User: A methionine on a helix of the target, a DUF2007 domain-containing protein from Pseudomonadota, lies against several side chains of my 75-residue minibinder. How do the two proteins meet?

Target: MLLIYTAANLMEAQLLVGLLARAGIAAEVMNRYAQGATGELPVDQARPQIWLERDSDKSRALEIVRDYEATPATSDWIYCRHCRERNPDNFELCWKCGEPLQG

Starting binder: SRSIIRALFRLIQIASGKNQRYFSSGLGNEDESRLGYFSEDIIEQFIEQLEQEPDSEEVRMALFMLRRILKRLQQ

Modelled complex:
């Protein structure tokens, strides 16, 4: 097994495992809070780690991780015509009022 | 909580196809259902984590999207 990424939180770790699985790459999350549940002196914030099952997938997995990290964490915005609330530009309905958003 | 929101907005960008290089080579016509590679269990875990976060506009946006994705997967 090979460590390829330390995620900021469990949600990011699960997202990356899903992306890797879609590419046919077996990986698992090693979750330090299952070990760090001692609760007394966490040496290092219990951040989840992603481990490849097969070392031969390393190059493909690192490419996926690199492209994930290159994806912007922010979205372009569109504004609801009804309530003027901002929405990510890929929403179909306004998150606040439920009215359809127009492209 | 900001790092959780950043991961979700990256998910939204990936689901919208802005990073399609990895998905189109292996999937045929699943490009429009790009969220299908996340199982119902994973989406439920995302929702549960966000429900434990302090209430905010960004958390509300993310929950709205995830709940709609979950509905589509359950159909």
């Amino acid at each position: 097994m090979l460590l390829i990424y330390t995620a900021a939180n469990l949600m990011e770790a699960q997202l990356l495992v899903g992306l890797l699985a879609r590419a046919g790459i077996a990986a698992e999350v090693m979750n330090r809070y299952a070990q760090g549940a001692t609760g007394e002196l966490p040496v290092d914030q219990a951040r989840p780690q992603i481990w490849l099952e097969r070392d031969s997938d390393k190059s493909r997995a690192l490419e996926i991780v690199r492209d994930y990290e290159a994806t912007p964490a922010t979205s372009d915005w569109i504004y609801c015509r009804h309530c003027r609330e901002r929405n990510p530009d890929n929403f179909e309905l306004c998150w606040k009022c439920g009215e359809p958003l127009q492209g | 909580s900001r790092s959780i929101i950043r991961a979700l907005f990256r998910l939204i960008q990936i689901a919208s196809g802005k990073n399609q290089r990895y998905f189109s080579s292996g999937l045929g016509n699943e490009d429009e259902s790009r969220l299908g590679y996340f199982s119902e269990d994973i989406i439920e875990q995302f929702i549960e984590q966000l429900e434990q976060e302090p209430d905010s506009e960004e958390v509300r946006m993310a929950l709205f999207m995830l709940r709609r994705i979950l509905k589509r997967l359950q159909q």

Advisor: That methionine is target M11, touched by the binder's first and second helices. The first also runs along the target's T71 loop, and the third covers target W77, F91 and W95. Every structure and outcome here is a computed prediction, untested by experiment.

User: Each step edits the incumbent, the best binder so far. Does Q13E/R68Q make a better binder?

Advisor: No, they are predicted to be on par, so the incumbent stays. In the first helix, E13 lacks the amide donor of Q13 and loses its hydrogen bond to the target's T74 backbone. In the third, Q68 only grazes target L93. The pose shifts, perhaps offsetting these losses.

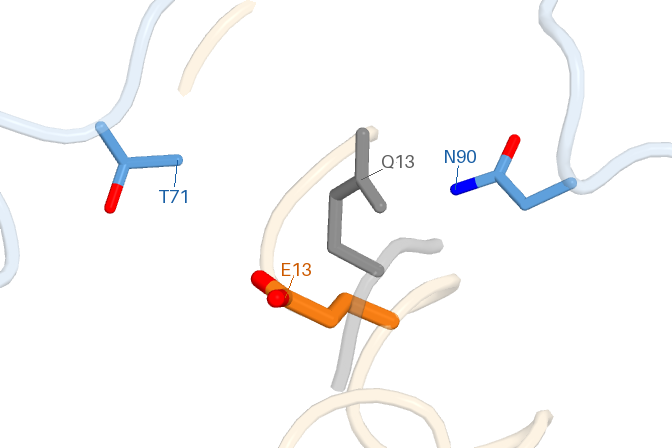
Q13E near target T71 and N90, with the old binder laid onto the new pose, the old side chain gray, the new one orange and target residues blue. The close-ups each come from a single predicted structure, whose polar contacts are dashed; the text counts only contacts that most of the models share.

User: What's the verdict on L27V/M61E?

Advisor: Unfavorable: weaker predicted binding. The variant has no reliable pose, so its contacts are unknown. Loop residue L27 had touched target R22, and third-helix M61 lay among target W77, R86, P88 and W95. A charge plausibly suits that largely nonpolar patch poorly.

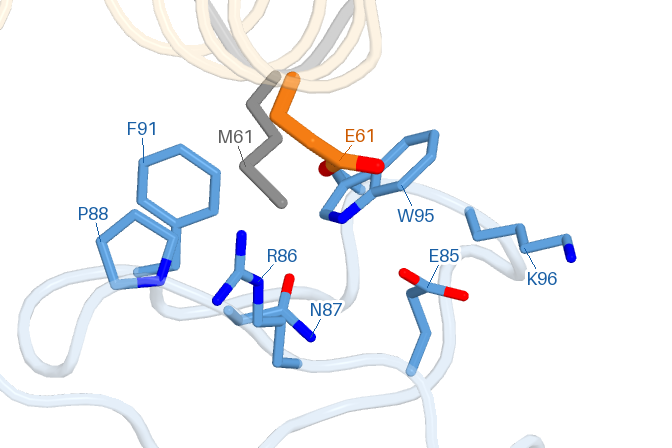
M61E laid onto the earlier pose, near target R86, P88, F91 and W95.

User: Is the A7T/Q13N variant a stronger binder?

Advisor: Yes, much stronger by prediction, and it becomes the incumbent. In the first helix, T7 keeps alanine's contact with target E12 and adds M11. The shorter amide of N13 hydrogen-bonds to the target backbone at P72 as well as T74. Either edit could account for the gain.

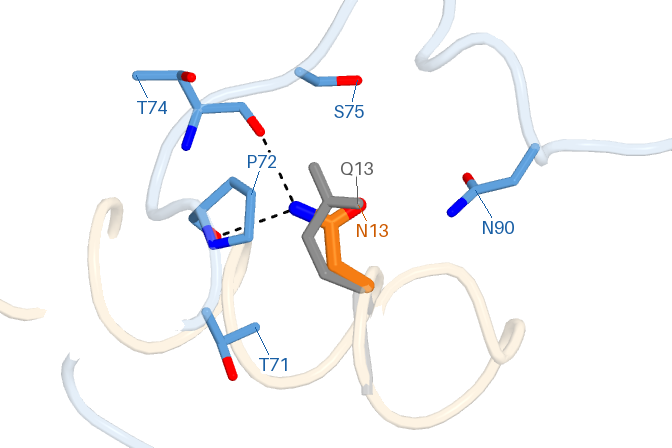
Q13N beside target T71, P72 and T74.

User: Does S16G/F23L improve or worsen binding?

Advisor: It improves predicted binding, and both edits carry forward. Ending the first helix, G16 gives up serine's hydrogen bond to target N90, while the backbone of binder I12 gains one. Loop residue L23 loses phenylalanine's contacts with target L19 and D67. Glycine may let the helix end settle differently, but the contacts don't clearly explain the gain.

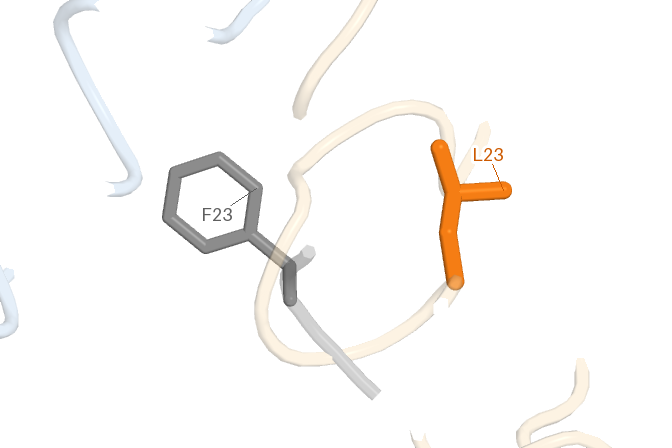
F23L with the old binder laid onto the new pose, and no target residue near enough to draw.

User: What's your estimate for S3E/L8F/Q20P?

Advisor: It weakens binding, by this estimate. Early in the first helix, E3 loses serine's hydrogen bonds to target N9 and touches A8 instead. F8 leaves target M11 for F91, and loop residue P20 drops glutamine's contact with target D67. The incumbent stays.

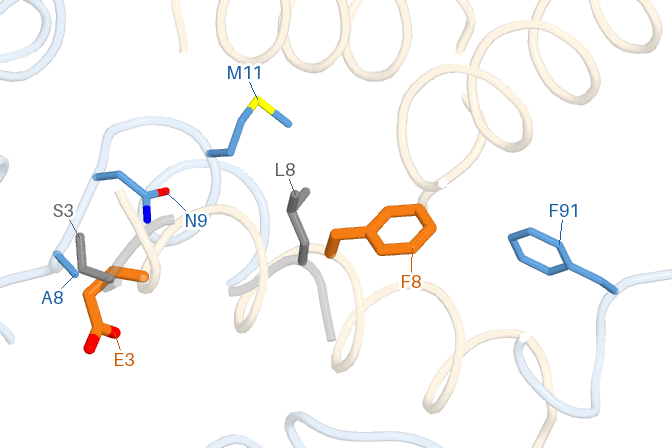
S3E and L8F with target A8, N9, M11 and F91.

User: Does F64Y/R72D beat the incumbent?

Advisor: No, it is predicted to be far poorer. Both edits are in the third helix. F64 nestled among target F91, L93, C94 and W95, whereas Y64 keeps only W95, in a shifted pose. The added hydroxyl may fit badly there. R72 only brushed target E92, but D72 also reverses a charge, which could contribute.

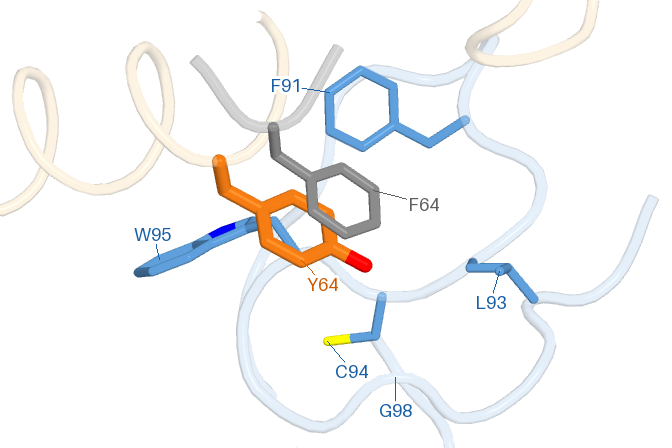
F64Y with target F91, L93, C94 and W95.

User: What's the verdict on K18P/F46L/L50F?

Advisor: Unfavorable: much weaker predicted binding. Proline at loop position 18 removes a salt bridge to target D89. In the second helix, L46 keeps target M11 but loses Q14 and L15, which the larger ring reached. F50 merely touches M11, as leucine did.

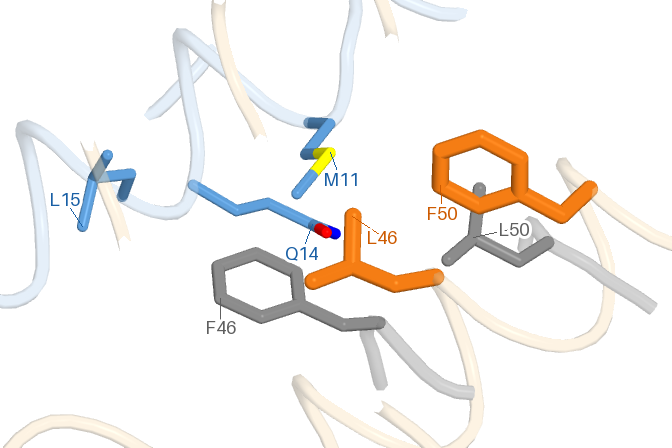
F46L and L50F with target M11, Q14 and L15.

User: Is I12K/G28K/Y37L stronger?

Advisor: Yes, it is predicted to be stronger, and becomes the incumbent. First-helix K12 keeps isoleucine's contact with target P88, while its charged tip adds a hydrogen bond to S75 and a salt bridge to D89. In the loop, L37 meets target V17 and G18 and bonds backbone to backbone with Q14, where tyrosine had no stable contact. Position 28 stays uninvolved. The pose shifts too, so credit can't be divided.

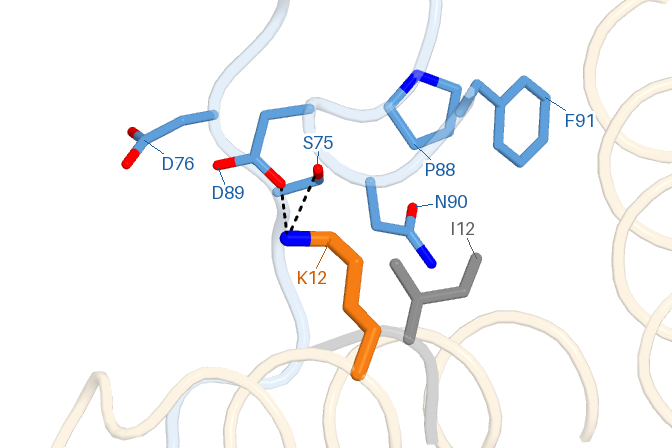
I12K among target S75, P88, D89 and N90.

User: Does R21K/Y22F improve or worsen binding?

Advisor: It improves binding in the prediction, and both loop edits are kept. K21 touches target D67, where arginine had no lasting contact. Y22 only skimmed the target, but F22 rests against its L19, D67 and Y68. Shedding the hydroxyl may let the ring sit closer.

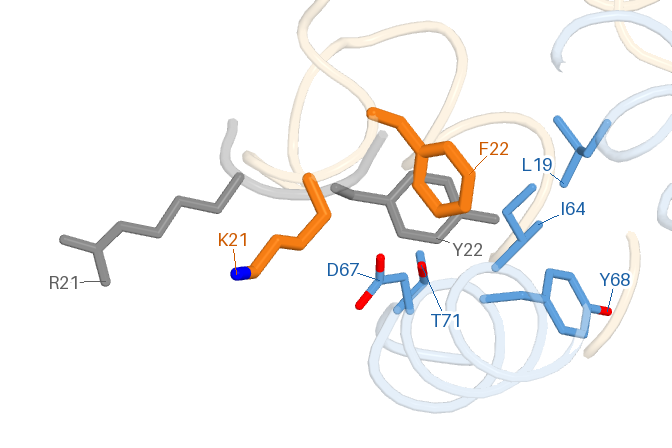
R21K and Y22F with target L19, D67 and Y68.

User: Would you expect L23F/N29D to strengthen, weaken or preserve binding?

Advisor: It is expected to weaken it greatly. Neither loop position holds onto the target before or after, so direct contacts don't explain this. Binder K18 loses its salt bridge to target D89, hinting that the loop rearranges.

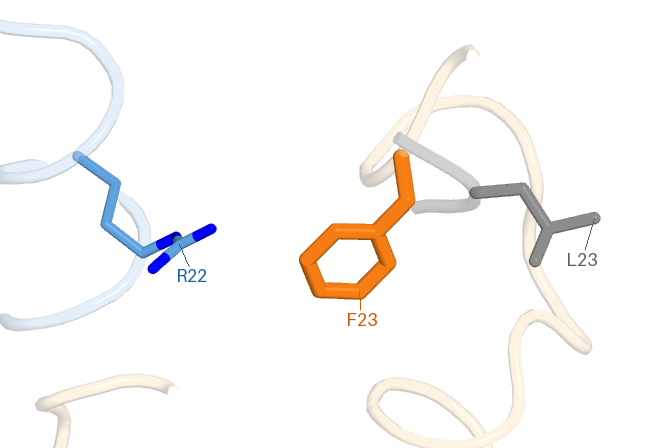
L23F near target R22.

User: Is the S3E/I4V version a better binder?

Advisor: No, it is predicted to be poorer. E3 again loses serine's hydrogen bonds to target N9, and binder T7 loses its bond there too. The shorter V4 touches target N9 instead of M11. The start of the first helix appears less well anchored.

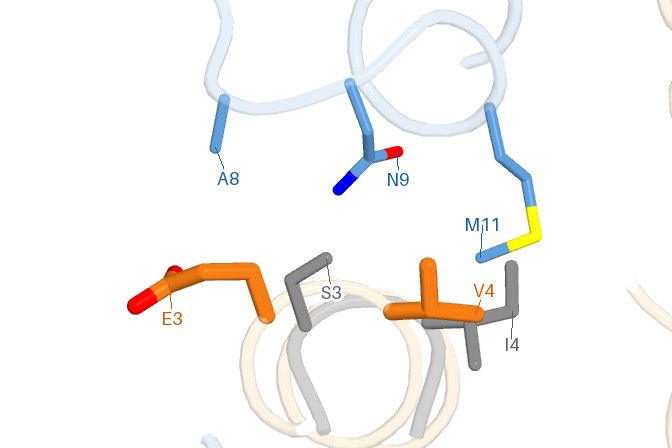
S3E and I4V with target A8, N9 and M11.

User: What's the verdict on R10K/N29D?

Advisor: Unfavorable: far weaker binding is predicted. First-helix R10 forms a salt bridge with target E12 and hydrogen-bonds to the backbone of E69 and T71. K10 bonds to the backbone of target Y68 and E69 but loses the bridge; its single amine probably cannot span what arginine's broad tip does. Position 29 still has no stable contact, yet D29 features in both this large drop and the one with L23F, so it may matter indirectly.

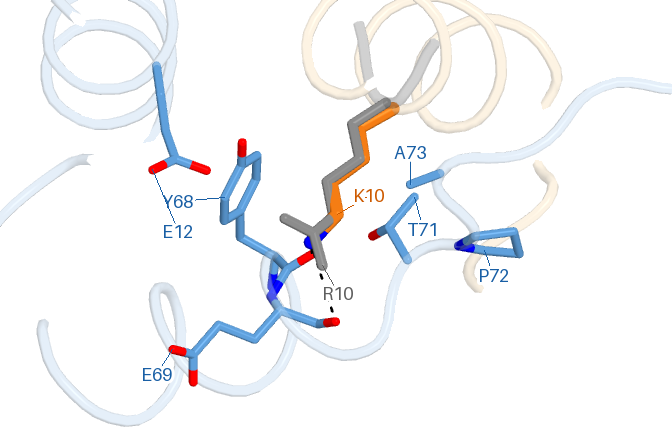
R10K with target E12, Y68, E69 and T71.

User: Is L8F/G16S a stronger binder?

Advisor: No, it is modelled as weaker. F8 touches target M11 as leucine did, and S16 regains contact with target N90. Those contacts don't explain the drop, though elsewhere binder E30 loses its salt bridge to target R22.

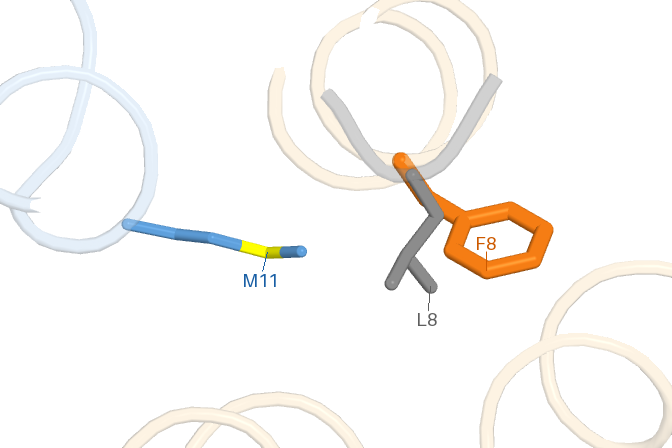
L8F beside target M11.

User: Does R10K/L23F improve or worsen binding?

Advisor: It worsens predicted binding. K10 again lacks the salt bridge to target E12, and F23, like leucine, finds no steady partner. The drop is smaller than when either edit accompanies N29D, although none of the three is tested alone.

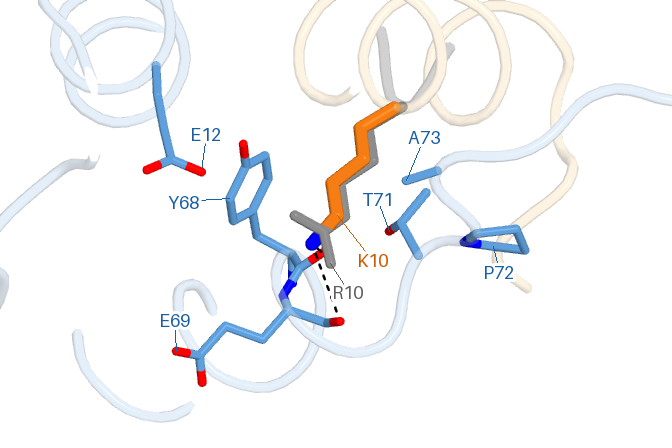
R10K among target E12, Y68, T71 and A73.

User: What's your estimate for I4V/L8F?

Advisor: It weakens binding, by this estimate. I4 and L8 both lay against target M11. V4 now meets target N9, and F8 only brushes M11 and F91. Shrinking one side chain and enlarging the other seems to spoil the fit around the methionine.

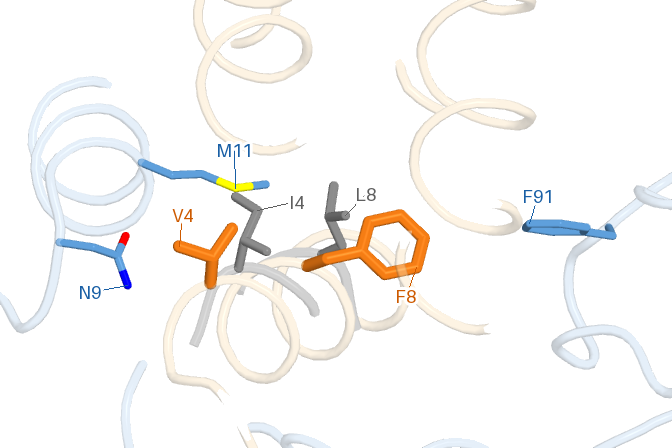
I4V and L8F with target N9, M11 and F91.

User: Does Q45S/L66F make a better binder?

Advisor: No, a far poorer one by prediction. Second-helix S45 just grazes target L10, where glutamine had no stable contact. Third-helix F66 touches target M11 as leucine did, but binder L8 loses its contact there. The ring may crowd its neighbors.

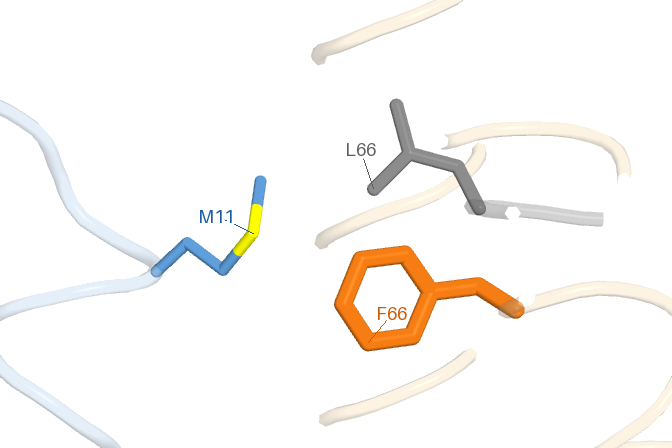
L66F beside target M11.

User: What's the verdict on R6F/I43E?

Advisor: Unfavorable: much weaker computed binding. First-helix F6 keeps arginine's contact with target A73, but nearby binder F9 loses target T74, S75 and W77. Second-helix E43 abandons isoleucine's contact with target M11, plausibly because a carboxylate is a poor partner for methionine.

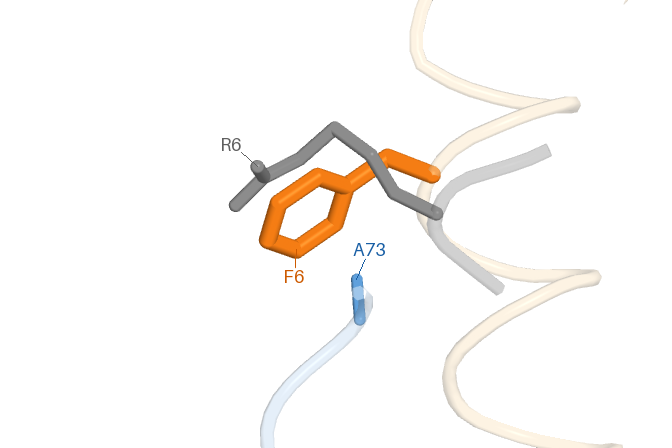
R6F beside target A73.

User: Is L8F/L11V/L35I stronger?

Advisor: No, it is predicted to be far weaker. F8 trades target M11 for F91, first-helix V11 still touches target L15, and loop residue I35 nearly loses leucine's contact with target R22. Binder E30 and R34 lose their bonds to R22 as well. Branching close to the backbone may suit positions 11 and 35 poorly, though neither edit is isolated.

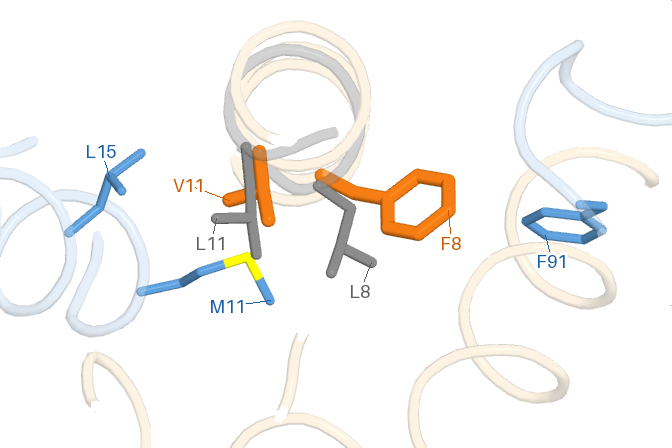
L8F and L11V with target M11, L15 and F91.

User: Which design comes out best overall?

Advisor: The incumbent carrying A7T/I12K/Q13N/S16G/R21K/Y22F/F23L/G28K/Y37L. It is predicted to bind far better than the start, with a confidently modelled interface.

Final binder: SRSIIRTLFRLKNIAGGKNQKFLSSGLKNEDESRLGLFSEDIIEQFIEQLEQEPDSEEVRMALFMLRRILKRLQQ

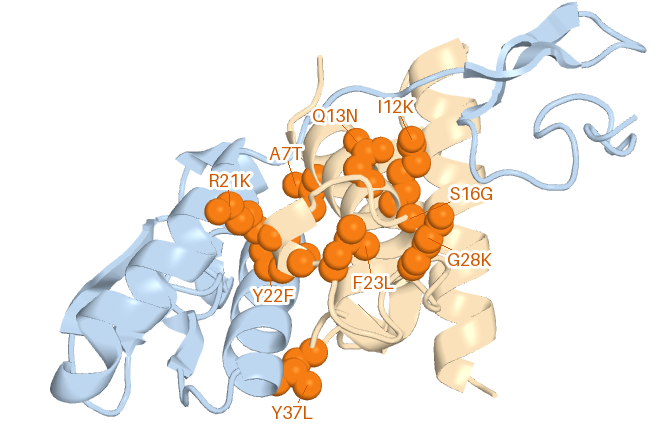
The whole final complex, with the target pale blue, the binder pale orange and side chains that differ from the start as orange spheres.

User: What does this target want from a binder?

Advisor: The predictions favor close nonpolar packing edged by precise polar contacts, though edits always come in groups, so single-residue preferences are inferences.

Around target M11, they favor aliphatic side chains at binder I4, L8, I43 and L66, with small hydroxyl residues S3 and T7 bonding to target N9. The target's aromatic patch of W77, F91 and W95 suits nonpolar M61 and F64 from the binder. Binder F22 covers target L19 and Y68, and binder L37 covers target V17 and G18.

For polar contacts, they favor arginine at binder position 10 for target E12, a short amide at 13 for the backbone of target P72 and T74, and lysines at 12 and 18 for target D89.

They disfavor variants that put acids at binder positions 3, 29, 43 or 61, phenylalanine at 8 or 66, tyrosine at 64, or proline at 18. Loop positions 23 and 29 also call for care, even without steady target contacts.